# A minibinder for a gag domain protein of Austropuccinia psidii

The binder covers a largely helical surface of a retrotransposon gag domain-containing protein from Austropuccinia psidii MF-1. Hydrophobic side chains and a short loop make up the middle of this surface, with arginines around its edge. The binder is a 71-residue miniprotein that presents strands and loops to it.

Target sequence: MEFIRGIDMIKEDFQLPDRLVTARFNTLFTGSPHRWYMKLRQAHGHQRWTWWKTQIINKWANDARRFKVETAFESSKFNADKDKALPWFCQQKDRLTALYPDMSELMIHRKIL

Starting binder: LRLRVVSRDPLDRLLVYPIDSVEPLETRRIDDRTYEFPVPDPSRIYIVILFYANLEDFGEGFGQLFILRPN

Folding the sequences together gives this model.
């Protein structure tokens, strides 16, 4: 999941304590994830990044969400009247990366193009 | 010093934090892809967080993080 990878990279590269990572969570989420975060924070209090990482994966990388992303990927067709090539390709690449985090760039390009 | 972040895709909002702070900088939305913000200290490192307007894709409601080194 790109969100988790982004946080892990920054935390490692700048040796950030968990406190700075978790203290910004209220502003790192919006919409449905933000409501979910507020419920968990209220129920479980302060928790380390490793705990939050597990909760995010369990809630947001589940089979139902995978099916929605798979469906969006498979149903999206490039439409020259509505789409710009690079934004459309990047959206499809982001979908594949969410489904298969370890997929090579070659396989990603093959599946989209 | 003021900087602009220009996104390829439409943004719902953008946040900027100094890397060691819990207080974000004030940002100004110029258009649906462009935000402007002051950089009070160019020697600091900043985290830029993008929230895309198209929430149908993966990352629905999760910010995408980038590092900004003004120097």
């Amino acid at each position: 999941m790109e969100f988790i990878r982004g946080i892990d990279m920054i935390k490692e590269d700048f040796q950030l304590p968990d406190r700075l990572v978790t203290a910004r969570f209220n502003t790192l989420f919006t919409g449905s994830p933000h409501r979910w975060y507020m419920k968990l924070r209220q129920a479980h209090g302060h928790q380390r990044w490793t705990w939050w990482k597990t909760q995010i994966i369990n809630k947001w990388a589940n089979d139902a969400r995978r099916f929605k992303v798979e469906t969006a990927f498979e149903s999206s067709k490039f439409n020259a009247d509505k789409d710009k090539a690079l934004p459309w390709f990047c959206q499809q690449k982001d979908r594949l990366t969410a489904l298969y985090p370890d997929m090579s760039e070659l396989m990603i390009h093959r599946k989209i193009l | 010093l003021r900087l602009r972040v220009v996104s390829r895709d439409p943004l719902d909002r953008l946040l900027v934090y100094p890397i060691d702070s819990v207080e974000p900088l004030e940002t100004r939305r110029i258009d649906d892809r462009t935000y402007e913000f002051p950089v009070p200290d160019p020697s600091r490192i900043y985290i830029v967080i993008l929230f895309y307007a198209n929430l149908e894709d993966f990352g629905e409601g999760f910010g995408q993080l980038f590092i900004l080194r003004p120097n």

All structures and outcomes here are model-based predictions, and none has been checked by experiment. Each variant is built on, and compared with, the best design so far, called the template. Edits are always in the binder, and target residues are identified as such.

## 1. N54D and F58P

N54D and F58P together are predicted to be harmless, and the template is unchanged. N54 only grazes target Q91, F58 has no stable partner, and neither replacement finds one. Binder D57 loses its hydrogen bond to target Q91 at no apparent net cost.

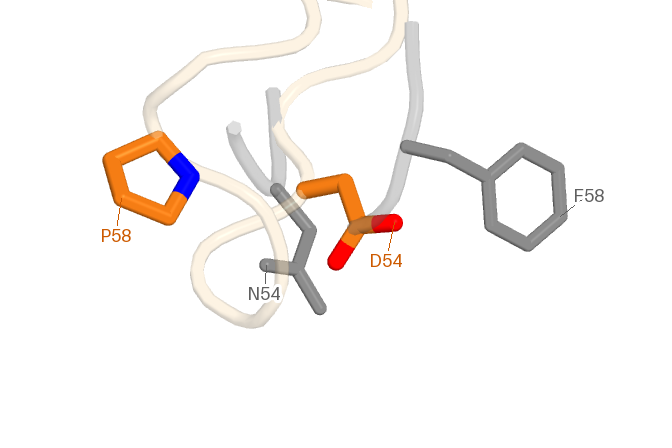
F58P and N54D, with no target residue near enough to draw; close-ups show old side chains in gray, new ones in orange and target residues in blue. The close-ups each come from a single predicted structure, whose polar contacts are dashed; only those that persist from model to model count as bonds in the text.

## 2. L15G and F62I

With L15G and F62I, the binder is less likely to bind, by the model, and neither edit is kept. In the template, L15 rests against target T27, while the F62 ring sits in a hydrophobic pocket formed by target M1, F3, F29, P33, I56 and W60. The variant cannot be placed reliably. Glycine may loosen the strand and isoleucine may fit the pocket poorly, but their effects are not separated.

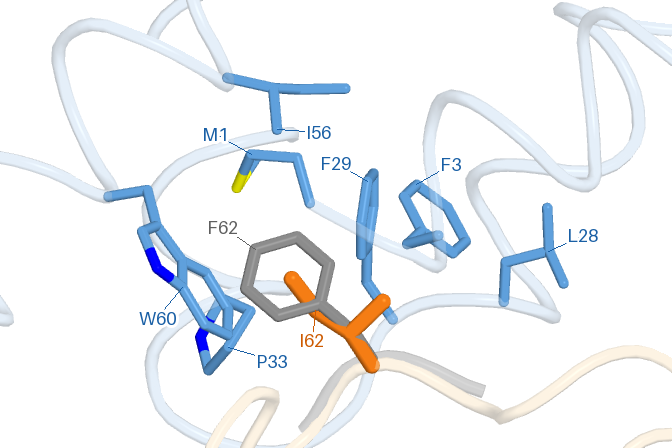
F62I among target M1, F3, L28, F29, P33, I56 and W60.

## 3. D20Y and G63E

The pair D20Y and G63E is expected to reduce affinity sharply and is dropped. D20 lies at the fringe, near target L20 and R24, whereas G63 forms a backbone-to-backbone hydrogen bond with target L28. No dependable binding mode emerges. Such close approach of two backbones plausibly leaves little room for glutamate, although the tyrosine may contribute too.

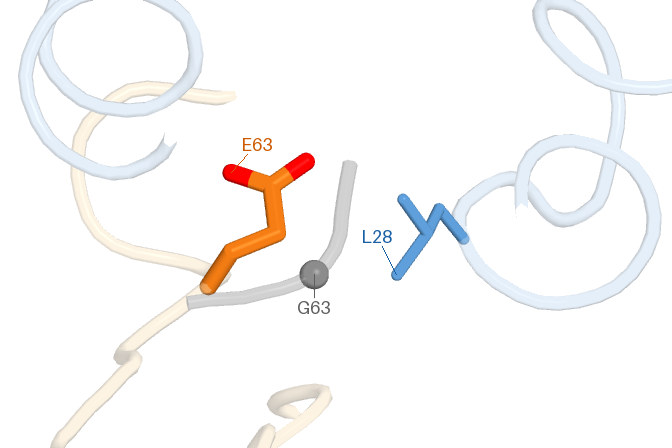
G63E beside target L28, with the variant overlaid on the template complex.

## 4. R8F, F58L and E60Q

R8F, F58L and E60Q leave predicted affinity about where it was, so the template stays. L58 reaches target R65, V69 and A98, which F58 did not, but Q60 gives up the salt bridge from E60 to target R65. Position 8 goes from marginal contact to none that lasts. Elsewhere, binder E56 pairs with target R95, while Y17 loses its packing on target T27 and D57 its hydrogen bond to target Q91. The gains and losses may cancel.

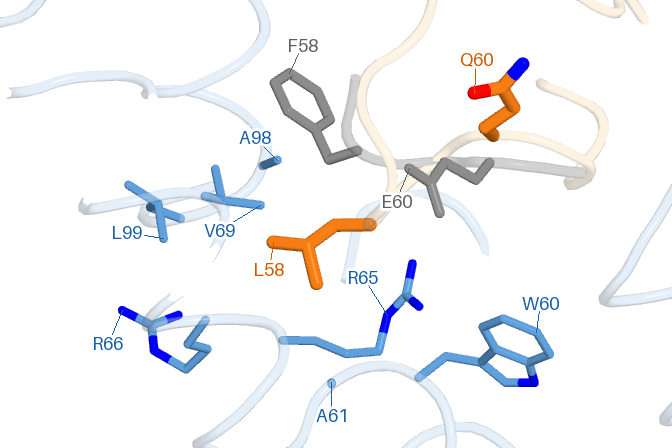
F58L and E60Q near target W60, R65, V69 and A98.

## 5. V22D, I45L and F51N

The variant carrying V22D, I45L and F51N outperforms the template in silico and replaces it. V22 made only glancing contacts, but D22 forms a salt bridge with target R24. F51 lay against target L28, F29 and T30; the smaller N51 still touches T30 and hydrogen-bonds to the L28 backbone. L45 largely withdraws from target F14.

The binder also shifts. Its I47 and I49 settle against target R24, and I49 against target T27 too. Meanwhile I19 loses target F14 and its backbone hydrogen bond to R24, and Y17 stops packing against T27. Better polar pairing is a reasonable explanation, though no single edit can be credited.

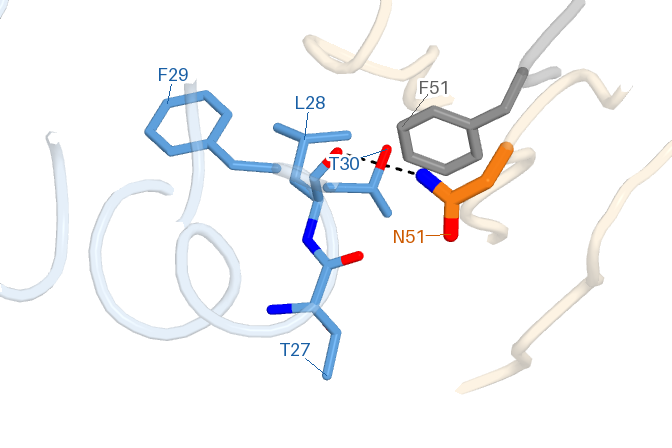
F51N alongside target T27, L28, F29 and T30.

## 6. I47L and L65Y

Combining I47L with L65Y is predicted to be very harmful, and both are discarded. I47 lies against target R24, and L65 against the hydrophobic target residues I10 and L28. The model finds no convincing complex for the variant. Tyrosine may be too large and polar for that patch, and leucine may support the strand less well than isoleucine.

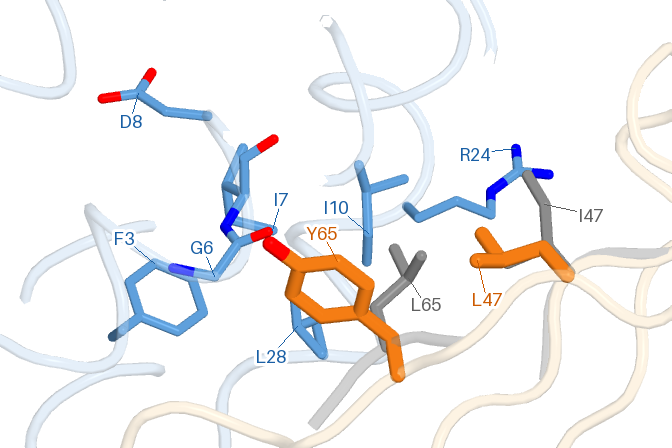
L65Y and I47L near target F3, I7, I10, R24 and L28, with the variant overlaid on the template complex.

## 7. F58V and F62I

F58V with F62I underperforms in silico, leaving the template in place. Position 58 loses only a faint contact with target F67. I62 still meets target F3, F29, P33 and W60 but no longer reaches M1 or I56, and binder Y17 loses its hydrogen bond to target T27. Both variants containing F62I fall behind, which suggests that this side chain, branched close to the backbone, suits the site poorly. Neither tests it alone.

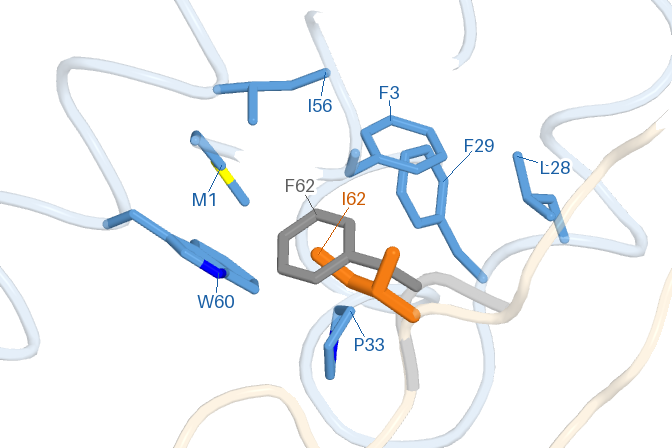
F62I with target M1, F3, F29, P33, I56 and W60 around it.

## 8. G61V, Q64V and R69V

G61V, Q64V and R69V make the binder far less likely to bind, by the model, and are not retained. Q64 and R69 merely brush target L28 and F14, respectively, but G61 hydrogen-bonds to target T30, backbone to backbone. The variant's position on the target is uncertain. G61V is the likeliest cause, since valine adds bulk and cannot adopt many of the backbone angles open to glycine.

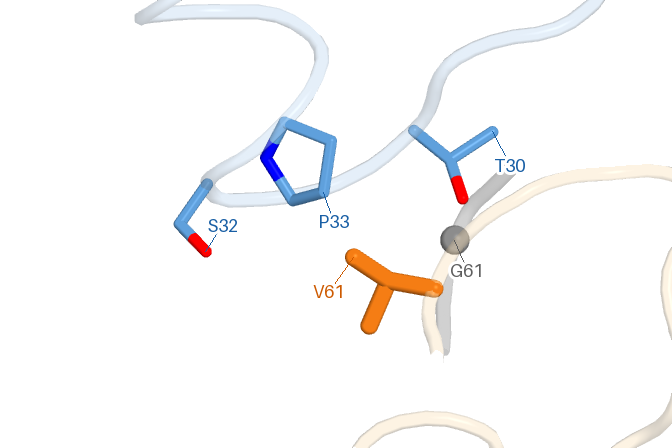
G61V next to target T30, S32 and P33.

## 9. D57Y and Q64R

Together, D57Y and Q64R are expected to enhance affinity, and this variant becomes the template. Neither aspartate nor tyrosine at 57 has a lasting target contact here, and R64 skims target L28 just as Q64 did. The contacts do not explain the gain.

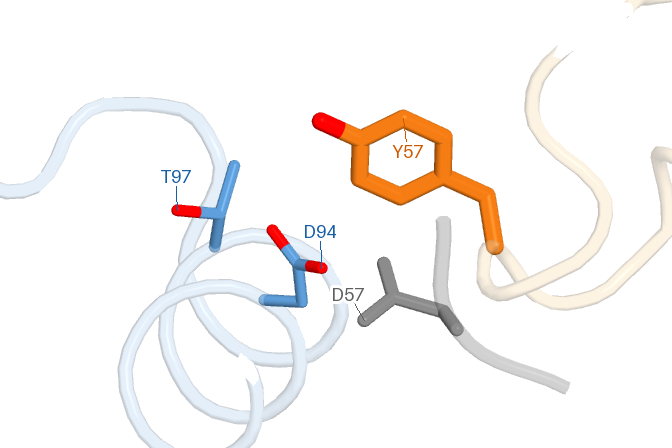
D57Y near target D94 and T97, with the old binder overlaid on the new complex.

## 10. R13D, Y17L and G59F

The combination of R13D, Y17L and G59F underperforms badly in silico and is set aside. In the template, R13 hydrogen-bonds to the backbone of target T27, and Y17 both hydrogen-bonds to T27 and leans on target R24. G59 has no regular partner. The variant has no reliable placement. Leucine lacks the tyrosine hydroxyl, aspartate reverses a charge and phenylalanine may distort the loop, so the cause remains open.

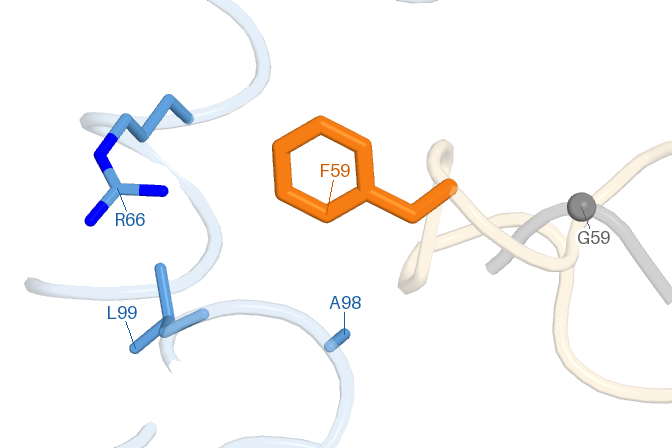
G59F near target R66, A98 and L99.

## 11. L15A and L50M

L15A plus L50M is predicted to be helpful, and both edits enter the template. A15 keeps only a trace of the contact that L15 made with target T27, and position 50 stays out of the interface. The new contacts arise elsewhere: binder E56 forms a salt bridge with target R95, and Y57 comes to rest on target D94. A small adjustment in how the binder sits could be responsible, driven by either edit.

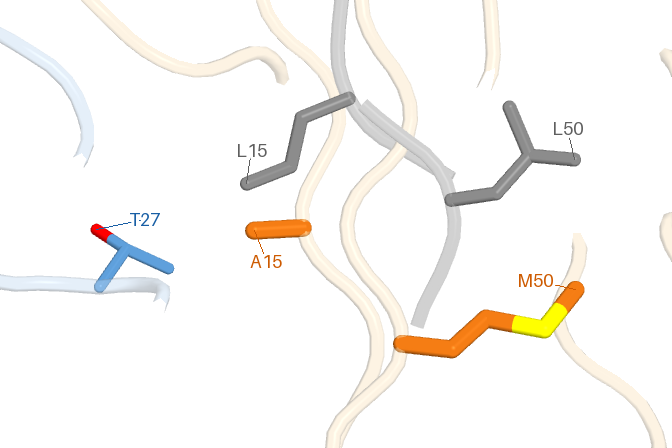
L15A and L50M, shown with target T27.

## 12. I19L and G63N

I19L and G63N are expected to reduce affinity, so the template stands. L19 keeps the contact with target L20 and adds target L16. In place of glycine's backbone-to-backbone bond, N63 hydrogen-bonds to the target L28 backbone and to target T30, and packs against L28. Binder N51 loses its own bond to that backbone. Despite the added contacts, a side chain at 63 may crowd or strain the loop, as suspected for glutamate.

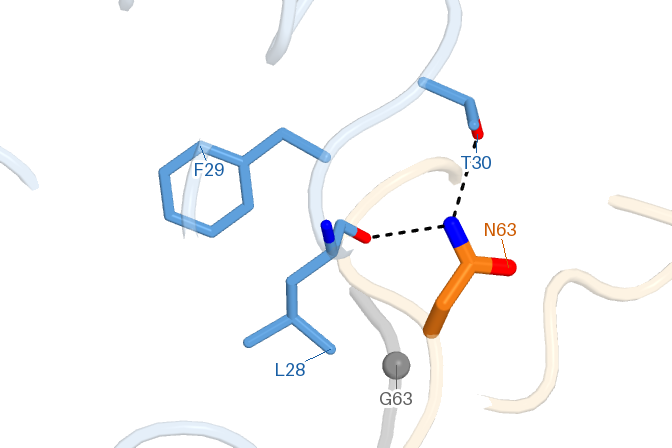
G63N against target L28, F29 and T30.

## 13. D12E and Y52F

With D12E and Y52F, the variant performs much like the template in silico and is not adopted. Both are conservative edits at strand positions with no persistent target contact before or after. Binder L65 gains a contact with target I7, without evident benefit.

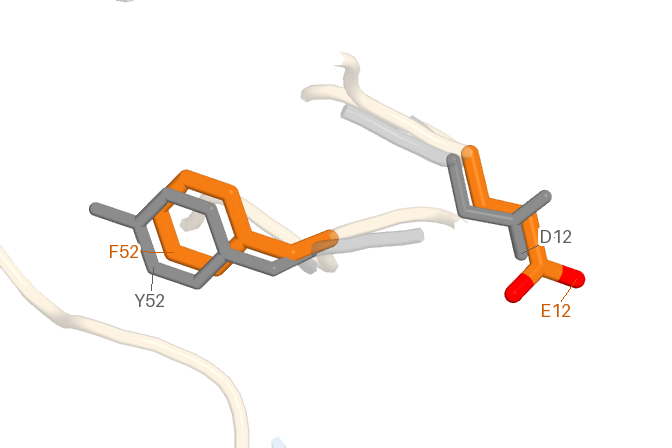
D12E and Y52F, with no target residue near enough to draw.

## 14. R13N and T27I

The edits R13N and T27I are predicted to be harmless, and the template remains as it is. Binder position 27 stays clear of the target. N13 loses the hydrogen bond that R13 made to the target T27 backbone, and binder N51 loses its bond to the target L28 backbone. Neither bond appears essential.

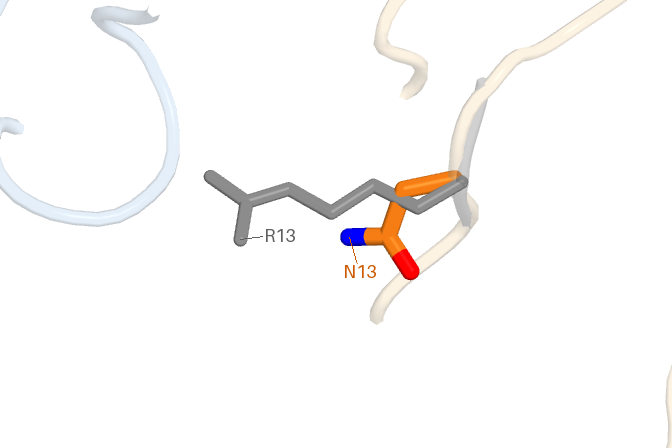
R13N, with the old binder overlaid on the new complex and no target residue near enough to draw.

## 15. A15V and G63K

A15V paired with G63K is expected to reduce affinity greatly, and neither is carried forward. A15 only just reaches target T27, while G63 holds the backbone of target L28. The model cannot settle on a complex. Position 15 has already accommodated the larger leucine, so lysine is the stronger suspect. Acidic, neutral and basic replacements of G63 all appear in poorer variants, pointing to space or backbone shape more than charge.

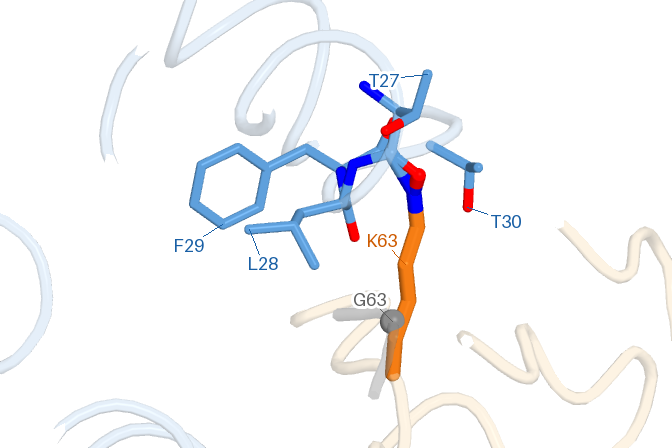
G63K by target T27, L28, F29 and T30, with the variant overlaid on the template complex.

## 16. R8I and F62L

After R8I and F62L, the binder is about as likely to bind as before, by the model, and the template is retained. Position 8 has no lasting contact either way. L62 keeps target F3, F29 and W60 but loses M1, P33 and I56. The links from binder N51, E56 and Y57 to target L28, R95 and D94, respectively, also lapse. Leucine thus seems acceptable while touching less of the pocket than isoleucine did, so shape may matter more than coverage.

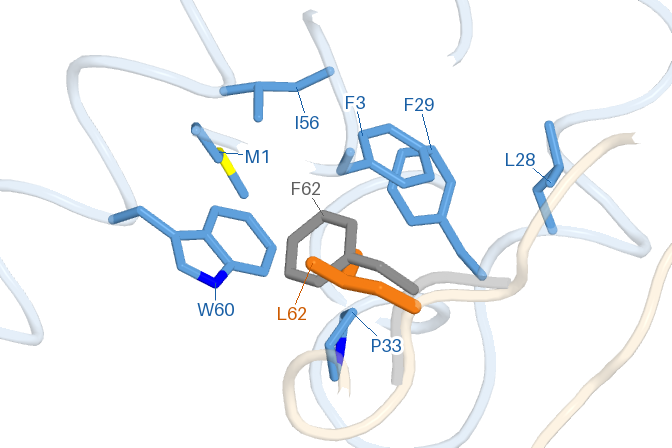
F62L among target M1, F3, F29, P33, I56 and W60.

## 17. E60S and F62P

E60S and F62P together are predicted to be severely harmful and are left out. E60 now makes only passing contact with target P33 and R65, whereas F62 occupies the pocket. No trustworthy arrangement is found for the variant. Proline is the more probable cause, because it offers little to the pocket and constrains the backbone between the two hydrogen-bonding glycines.

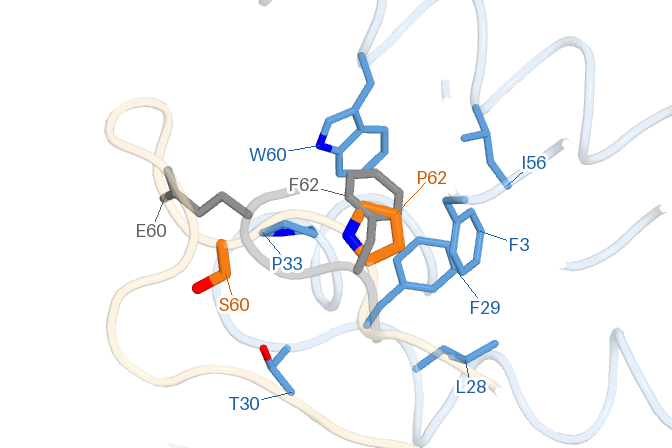
F62P and E60S near target F3, F29, T30, P33, I56 and W60.

## 18. I49K and E56D

With I49K and E56D, the variant underperforms by a wide margin in silico, and the template is kept. I49 nestles against target R24, T27 and L28, and E56 pairs with target R95. The variant cannot be positioned with confidence. Lysine would put a positive charge into a packed site beside an arginine. Aspartate may fall short of R95, but that salt bridge is lost without penalty in variant 16, making I49K the likelier cause.

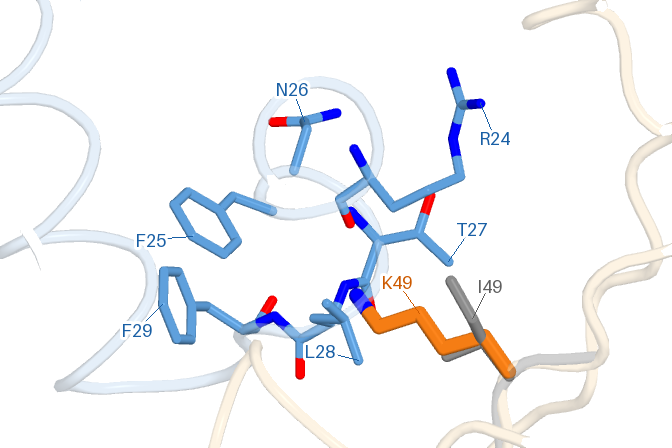
I49K near target R24, T27, L28 and F29, with the variant overlaid on the template complex.

## The resulting design

The best design overall is variant 11, which carries L15A, V22D, I45L, L50M, F51N, D57Y and Q64R. It far outperforms the starting binder in silico, and its interface is predicted with confidence.

Final binder: LRLRVVSRDPLDRLAVYPIDSDEPLETRRIDDRTYEFPVPDPSRLYIVIMNYANLEYFGEGFGRLFILRPN

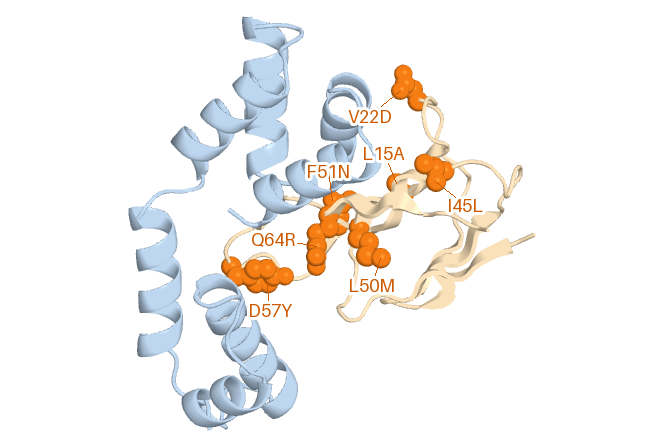
The whole final complex, with the target in pale blue, the binder in pale orange and side chains that differ from the start as orange spheres.

## What this target wants from a binder

The predictions favor a glycine, a hydrophobic residue and another glycine at binder positions 61 to 63. The glycines bond to the backbone of target T30 and L28, while position 62 enters the pocket lined by target F3, F29 and W60. Phenylalanine reaches the most of that pocket, and leucine appears tolerated.

Around this loop, the model favors aliphatic side chains: I47 and I49 against target R24, with I49 extending to T27 and L28, and L65 and I67 across target I10, L28 and F14. Polar partners complete the site, with Y17 and N51 hydrogen-bonding around target T27 and L28, and D22 pairing with target R19 and R24. The contacts of binder R13, E56 and Y57 seem more dispensable, and alanine suffices at 15.

The predictions argue against replacing G61 or G63, and against isoleucine or proline at 62, lysine at 49 and tyrosine at 65. Each of these was tried alongside other edits, so the warnings are inferences, best supported at 62 and 63.